Student: The target is the bacterial large ribosomal subunit protein bL17: MGGYRKLGVKSGHRQALLRNLVTSLFREGRITTTAPRAKELRSLADRLVTLAKRGDLTARRQALRYIYDEEVVRKLFNQIAPRYADRAGGYTRILRLEHRRGDAAELVLVELV

The starting design is a 75-residue minibinder: QELNEEEQEETIKEAKKELKEVIKKEKDEEDKLIAIANIMIKVKDKKAARVLIKFLEKQLNFPGFIRYLYRLLFQ

This is the structural model for those sequences.
Amino acid sequence: MGGYRKLGVKSGHRQALLRNLVTSLFREGRITTTAPRAKELRSLADRLVTLAKRGDLTARRQALRYIYDEEVVRKLFNQIAPRYADRAGGYTRILRLEHRRGDAAELVLVELV
Amino acid sequence: QELNEEEQEETIKEAKKELKEVIKKEKDEEDKLIAIANIMIKVKDKKAARVLIKFLEKQLNFPGFIRYLYRLLFQ
Repeated sequence: MGGYRKLGVKSGHRQALLRNLVTSLFREGRITTTAPRAKELRSLADRLVTLAKRGDLTARRQALRYIYDEEVVRKLFNQIAPRYADRAGGYTRILRLEHRRGDAAELVLVELV
Repeated sequence: QELNEEEQEETIKEAKKELKEVIKKEKDEEDKLIAIANIMIKVKDKKAARVLIKFLEKQLNFPGFIRYLYRLLFQ
């Protein structure tokens, strides 16, 4: 057994999950996921908002590599990014909702600020 | 968002279909709960949401998650 994580075996599934989560976040303004996934989602979402703040065609093409839904990309560029014109980063927050030990899903809510 | 009774019934029917498919198809418990919660976020009508949570309460027998859904949708 090596000291490595299992390289590559789940990478496509994890990327597809993150793609779906970020698309839903921009569509709905909030989504539920686990804390580790929320941290990854926040990083990706913040990068996509920063990208959309550029507003040029190259930025739009790059966003479409992650968000296949053109309507959501349009919303990101035309509605979401302008909201944050005066902010440099920190476009999402992660909220922990109470759950009982032993009942066991450690779900958090991720939402746009 | 106020829906009439007919629109509420259609919303409930469509959401139940999605929820049943997730419960049947998704084997990983964590991914199942995530998918259920994110379906419920899309249900904007408060009356429909309450009906669907009661449906889920019977399907899941998971009181902690049911309380989570109430906090998510009605807080």

Where do they meet?

Tutor: The site centres on target strands carrying R30 to T34 and L107 to L109, flanked by helical E28 and R37 and a loop including L97 to A104. The binder's helix 2 lies along the first stretch, while helix 4 covers the target's L97, L107 and L109 and reaches its D103. All structures and outcomes here are a model's predictions, plausible but unverified by experiment.

Student: Each mutant is a changed binder, built on and compared with the incumbent, the best design so far. Does L72N outperform the start?

Tutor: No, it is predicted to underperform. L72, on helix 4, rests against target L97 and L109 and makes a backbone hydrogen bond to R30. The mutant has no reliable pose, but polar asparagine probably suits those leucines poorly.

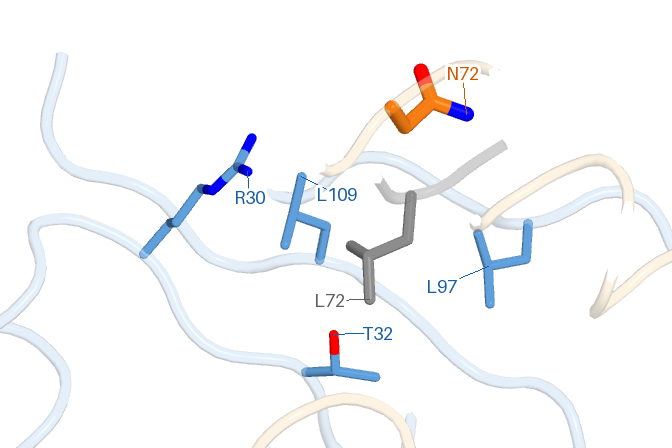
L72N is shown with the old side chain gray, the new one orange, and target R30, T32, L97 and L109 blue. Each close-up shows one of several predicted models, with close polar atoms joined by dashes; the text follows the consensus of the predictions, so the two can differ.

Student: What does I34M do to target engagement?

Tutor: Weaker engagement is expected. I34, on helix 2, sits against target T33. The mutant cannot be placed with confidence; flexible methionine may fit less snugly than branched isoleucine.

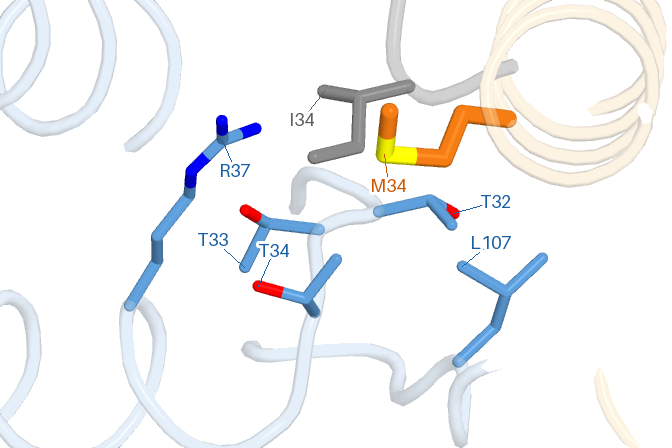
I34M appears beside target T32, T33, T34, R37 and L107.

Student: Does N38D with R67H bind more tightly than the incumbent?

Tutor: No, predicted binding is far weaker. N38, on helix 2, touches target I31 and T32 and hydrogen-bonds to the T32 backbone. R67, on helix 4, forms a salt bridge with target D103, near the like-charged R100. Aspartate lacks the amide's hydrogen-bond donor and histidine is mostly neutral, so either could be responsible. The new pose is uncertain.

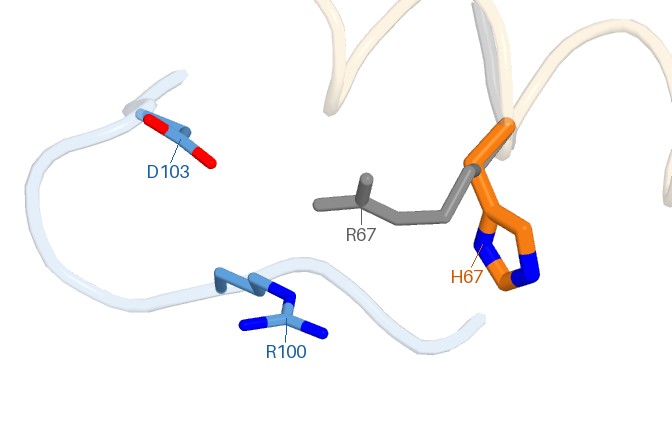
R67H is laid onto the earlier pose, near target R100 and D103.

Student: Is I34M with K44R harmful or helpful?

Tutor: Harmful, the model suggests, and no clear pose emerges. Besides altering the contact with target T33, it changes a binder loop lysine that pairs with target E28. Arginine keeps the charge, and I34M loses ground alone, so K44R may not be to blame.

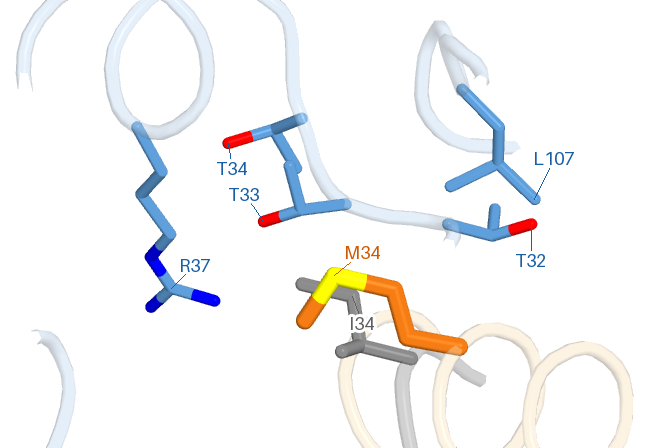
I34M, from the paired swap, is drawn with target T32, T33, T34, R37 and L107.

Student: Is it fair to say N38M beats the incumbent?

Tutor: No, it falls behind in the predictions. Its placement is unresolved, but methionine cannot reproduce the amide's hydrogen bond to the target's T32 backbone, which may explain the loss.

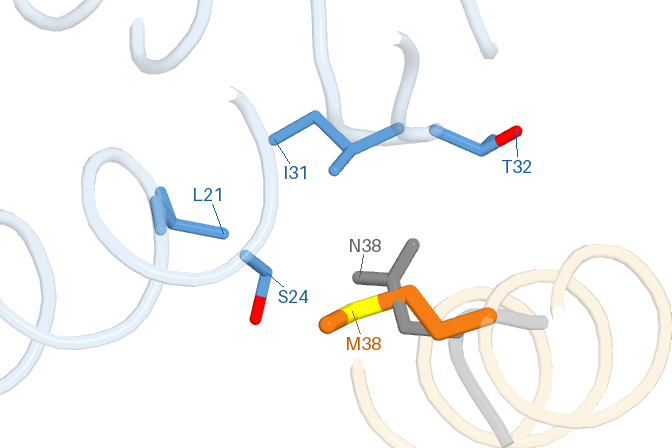
N38M is shown among target L21, S24, I31 and T32.

Student: What should I expect from N38V with K44E?

Tutor: Far weaker predicted engagement, with no dependable pose. Valine removes the amide facing target T32, and glutamate puts a negative charge where lysine pairs with target E28. Both look unfavorable, though their shares cannot be separated.

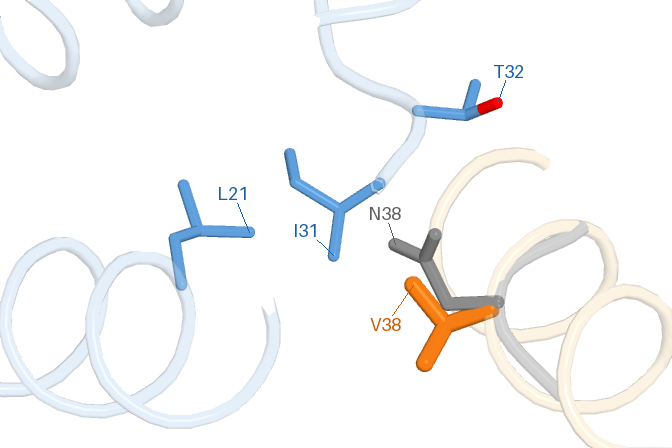
N38V is overlaid on the earlier pose, beside target L21, I31 and T32.

Student: Does Y68N tighten binding?

Tutor: No, modelled binding is weaker. Y68, on helix 4, hydrogen-bonds to target T32 and lies against T32, L97 and L107. The mutant's contacts are uncertain, but asparagine seems too short to span that surface.

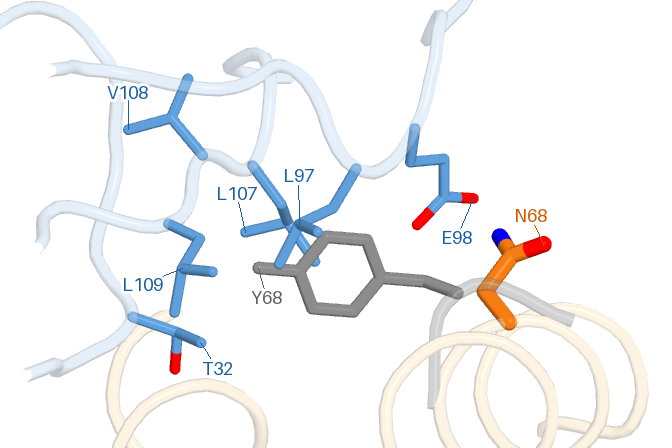
Y68N faces target residues including T32, L97 and L107.

Student: Does G64S help or harm?

Tutor: It is predicted to help greatly, and becomes the incumbent. G64, on helix 4, only grazes target D103, whereas serine hydrogen-bonds to D103 and the A104 backbone. A small hydroxyl apparently suits this polar loop. Elsewhere, binder I41 gains contact with target E28, and binder R67 a salt bridge with target E98.

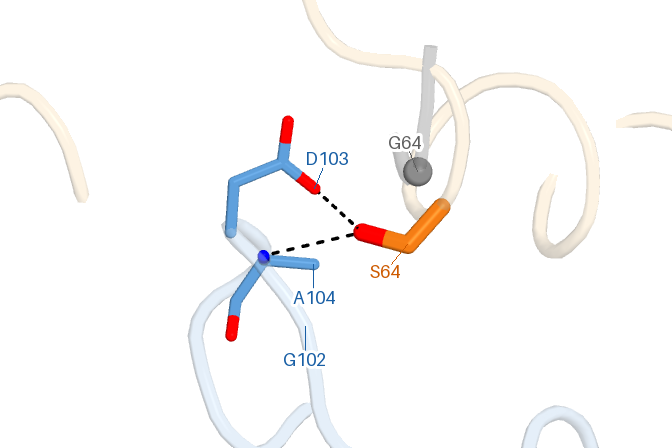
G64S is drawn beside target G102, D103 and A104.

Student: With S64 carried forward, does N38S outperform the incumbent?

Tutor: No, it is computed to do far worse, without a trustworthy pose. Serine is polar but probably too short to replace asparagine against target I31 and the T32 backbone. Polarity alone seems insufficient here.

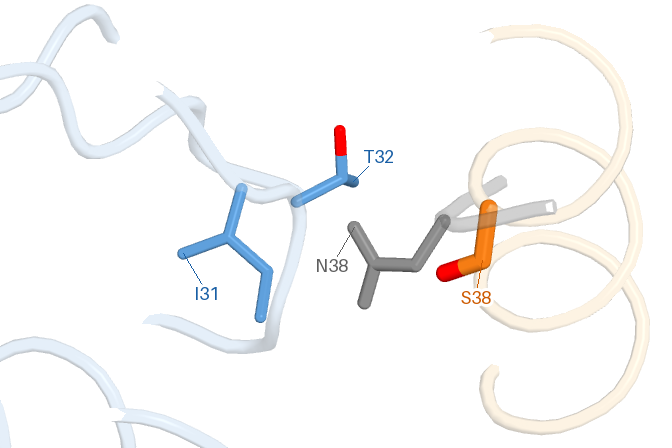
N38S appears with target I31 and T32.

Student: What does Y68N do on this background?

Tutor: Much weaker engagement is expected. The tyrosine now touches target E98 as well as T32, L97 and L107, and the mutant again has no convincing placement. S64 apparently cannot make up for the missing ring.

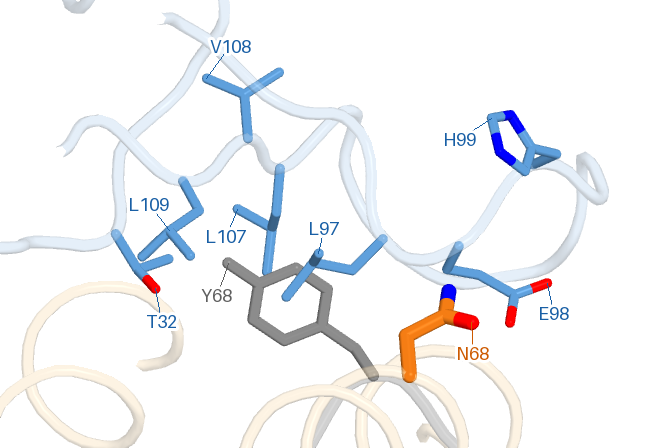
Y68N is laid onto the earlier pose, with target residues including T32, L97, E98 and L107.

Student: Does the D31K mutant bind more tightly?

Tutor: No, predicted binding is far weaker. D31, on helix 2, forms a salt bridge with target R37, while lysine finds no lasting contact, plausibly because the positive charges repel. Binder I34 gains target L107, but binder R67 and R71 lose their bridges to target E98, and R71 its contact with L97.

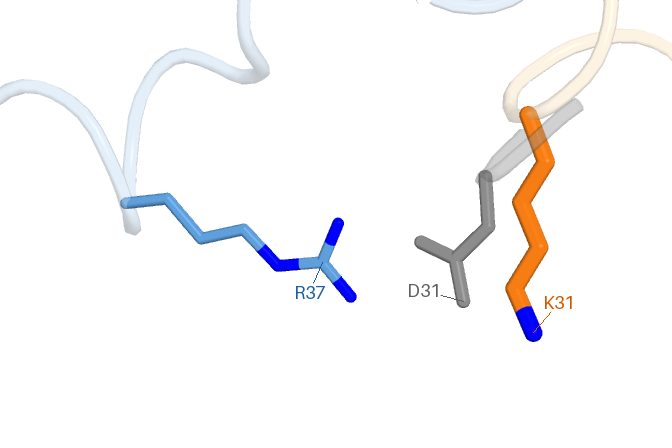
D31K is shown with target R37.

Student: Is F62L harmful or helpful?

Tutor: Helpful, by the predictions, so it joins S64 in the incumbent. In this binder loop, phenylalanine touches target D103 and A104, and leucine only D103. However, binder S64 gains a backbone hydrogen bond to D103, and binder I34 reaches target L107. The smaller side chain may let its neighbors settle closer.

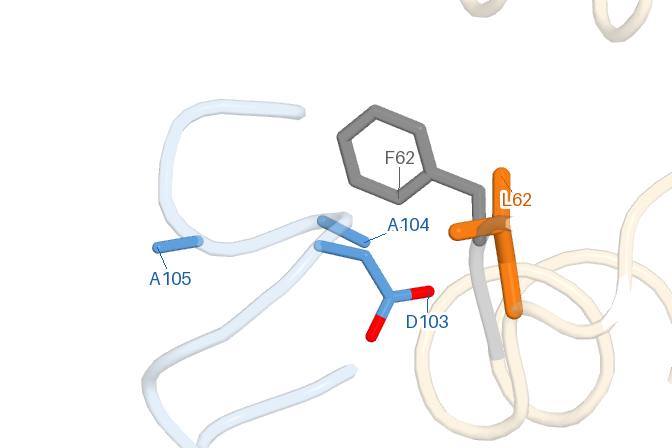
F62L sits beside target D103, A104 and A105.

Student: Does L19F with D31E outperform that design?

Tutor: Yes, it is predicted to, and both swaps carry forward. E31 keeps the salt bridge to target R37, perhaps with a more comfortable reach. Position 19, on the binder's helix 1, has no persistent target contact before or after. The contacts don't explain the gain, and neither swap can be credited alone.

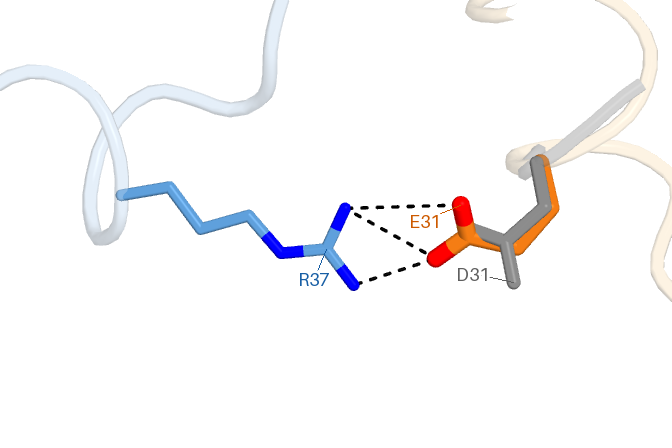
D31E is drawn with target R37.

Student: Predict the consequence of A37H.

Tutor: Far weaker engagement in the model. The binder's A37, on helix 2, sets its methyl group against target T32. No firm pose emerges with histidine, whose ring probably needs more room than is available.

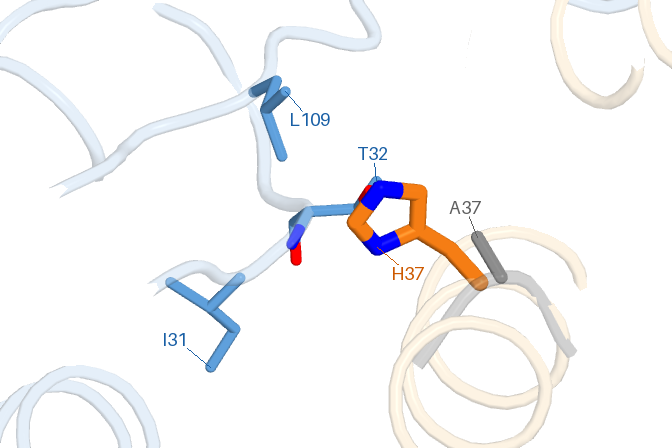
A37H is overlaid on the earlier pose, near target I31, T32 and L109.

Student: Is binding tighter with K42H?

Tutor: No, it is computed to be far weaker. K42, on helix 2, leans on target E28. Histidine keeps that contact and adds a hydrogen bond, and binder E30 gains target A105. Yet E28 loses its packing with binder I41 and its salt bridge with K44, and binder F65 loses a backbone hydrogen bond to target D103. Those losses seem to outweigh the local gain.

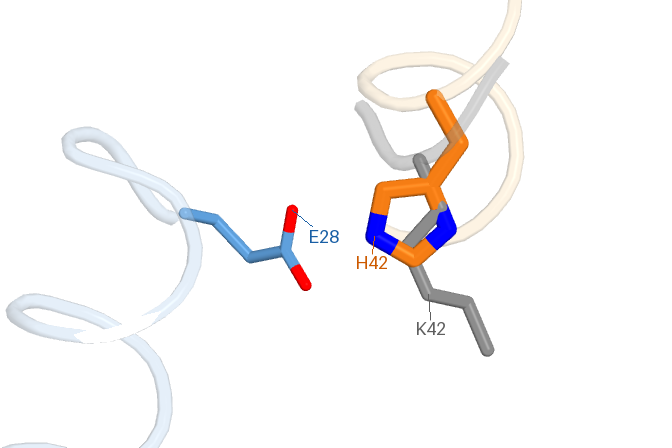
K42H appears beside target E28.

Student: Does Q75D harm or help?

Tutor: Neither, according to the model, so the incumbent stays. At the binder's C-terminus, neither glutamine nor aspartate holds a stable target contact. Binder E30 loses touch with target T34, at no evident cost.

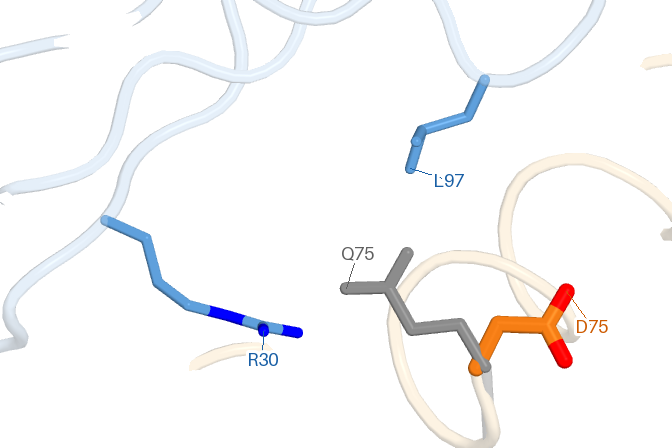
Q75D is shown with target R30 and L97.

Student: Would you say S64F outperforms the incumbent?

Tutor: No, predicted performance is on par, and serine stays. S64 touches target E98 and hydrogen-bonds to D103 through both side chain and backbone; phenylalanine merely brushes E98. Binder L62 and F65 also lose their D103 contacts, while binder R67 no longer sits near target R100. Less repulsion might compensate, but the contacts don't fully explain the tie. Serine's hydrogen bonds may not be the whole reason it beats glycine, since either replacement could steady the helix.

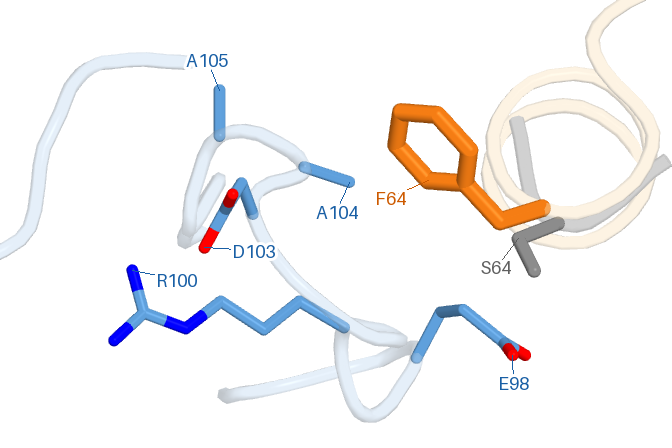
S64F is drawn among target E98, R100, D103, A104 and A105.

Student: How does Y68Q affect engagement?

Tutor: It is expected to weaken it. Glutamine keeps target L97 and E98 and hydrogen-bonds to the E98 backbone, but gives up tyrosine's contacts with T32, L107 and the V108 backbone. The pose shifts: helix 2 picks up contacts with target A105, L107 and T32 and loses T34, while binder L62 and the S64 backbone let go of target D103. The ring's reach across the strands seems hard to replace.

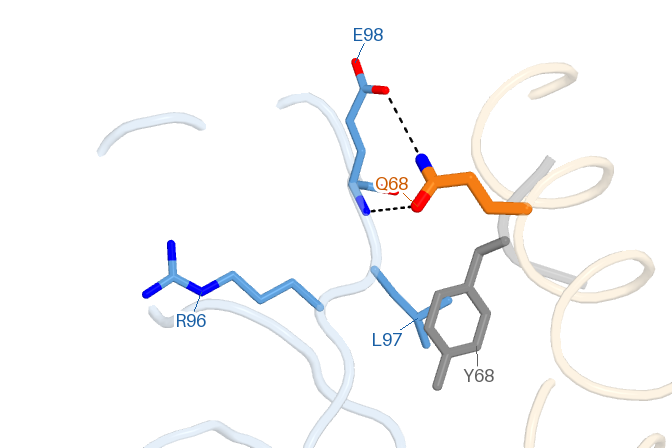
Y68Q is shown with the old binder laid onto the new pose, beside target R96, L97 and E98.

Student: Does Q75I bind more tightly than the incumbent?

Tutor: No, predicted binding is essentially unchanged, and the swap is not kept. Unlike glutamine, isoleucine nestles against target L97 and L109, and binder R67 is no longer close to target R100. Perhaps a chain end is too mobile to profit from extra packing.

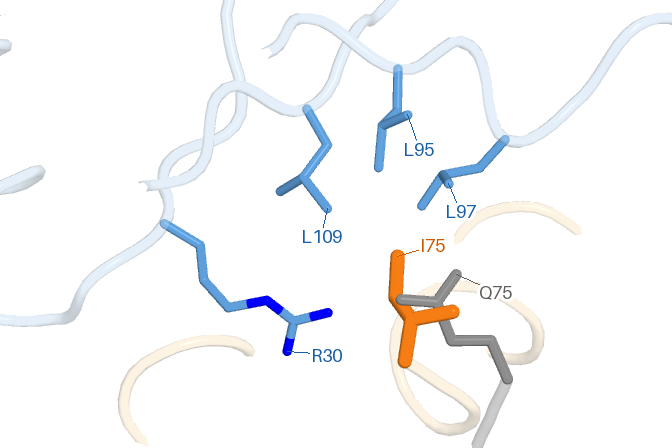
Q75I appears with target R30, L95, L97 and L109.

Student: Which design comes out best overall?

Tutor: The one carrying L19F, D31E, F62L and G64S, which is predicted to be far better than the start and has a confidently modelled interface: QELNEEEQEETIKEAKKEFKEVIKKEKDEEEKLIAIANIMIKVKDKKAARVLIKFLEKQLNLPSFIRYLYRLLFQ

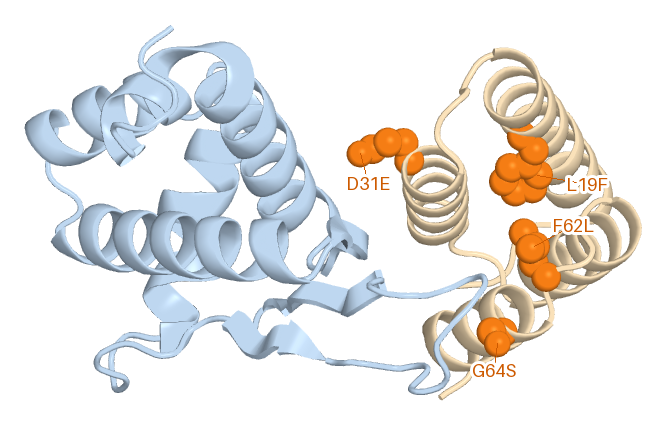
The whole final complex shows the target pale blue, the binder pale orange, and side chains differing from the start as orange spheres.

Student: So what does this target want from a binder?

Tutor: On the binder's helix 2, the predictions favor an acidic residue at 31 facing target R37, branched isoleucine at 34 against T33, small alanine at 37 against T32, and asparagine at 38 to bond with the strand's backbone. They also favor preserving binder I41, K42 and K44 around target E28.

On helix 4, they favor tyrosine at 68 and leucine at 72 over the target's leucine patch. Beside the target's D103 loop, leucine does better than phenylalanine at binder position 62, and serine far better than glycine at 64, where phenylalanine does about as well as serine.

They argue against a positive charge at binder position 31, methionine at 34, bulk at 37, replacing N38, histidine at 42, and polar amides at 68 or 72. Position 75 seems indifferent to the swaps tried, a reminder that an added contact need not improve predicted binding.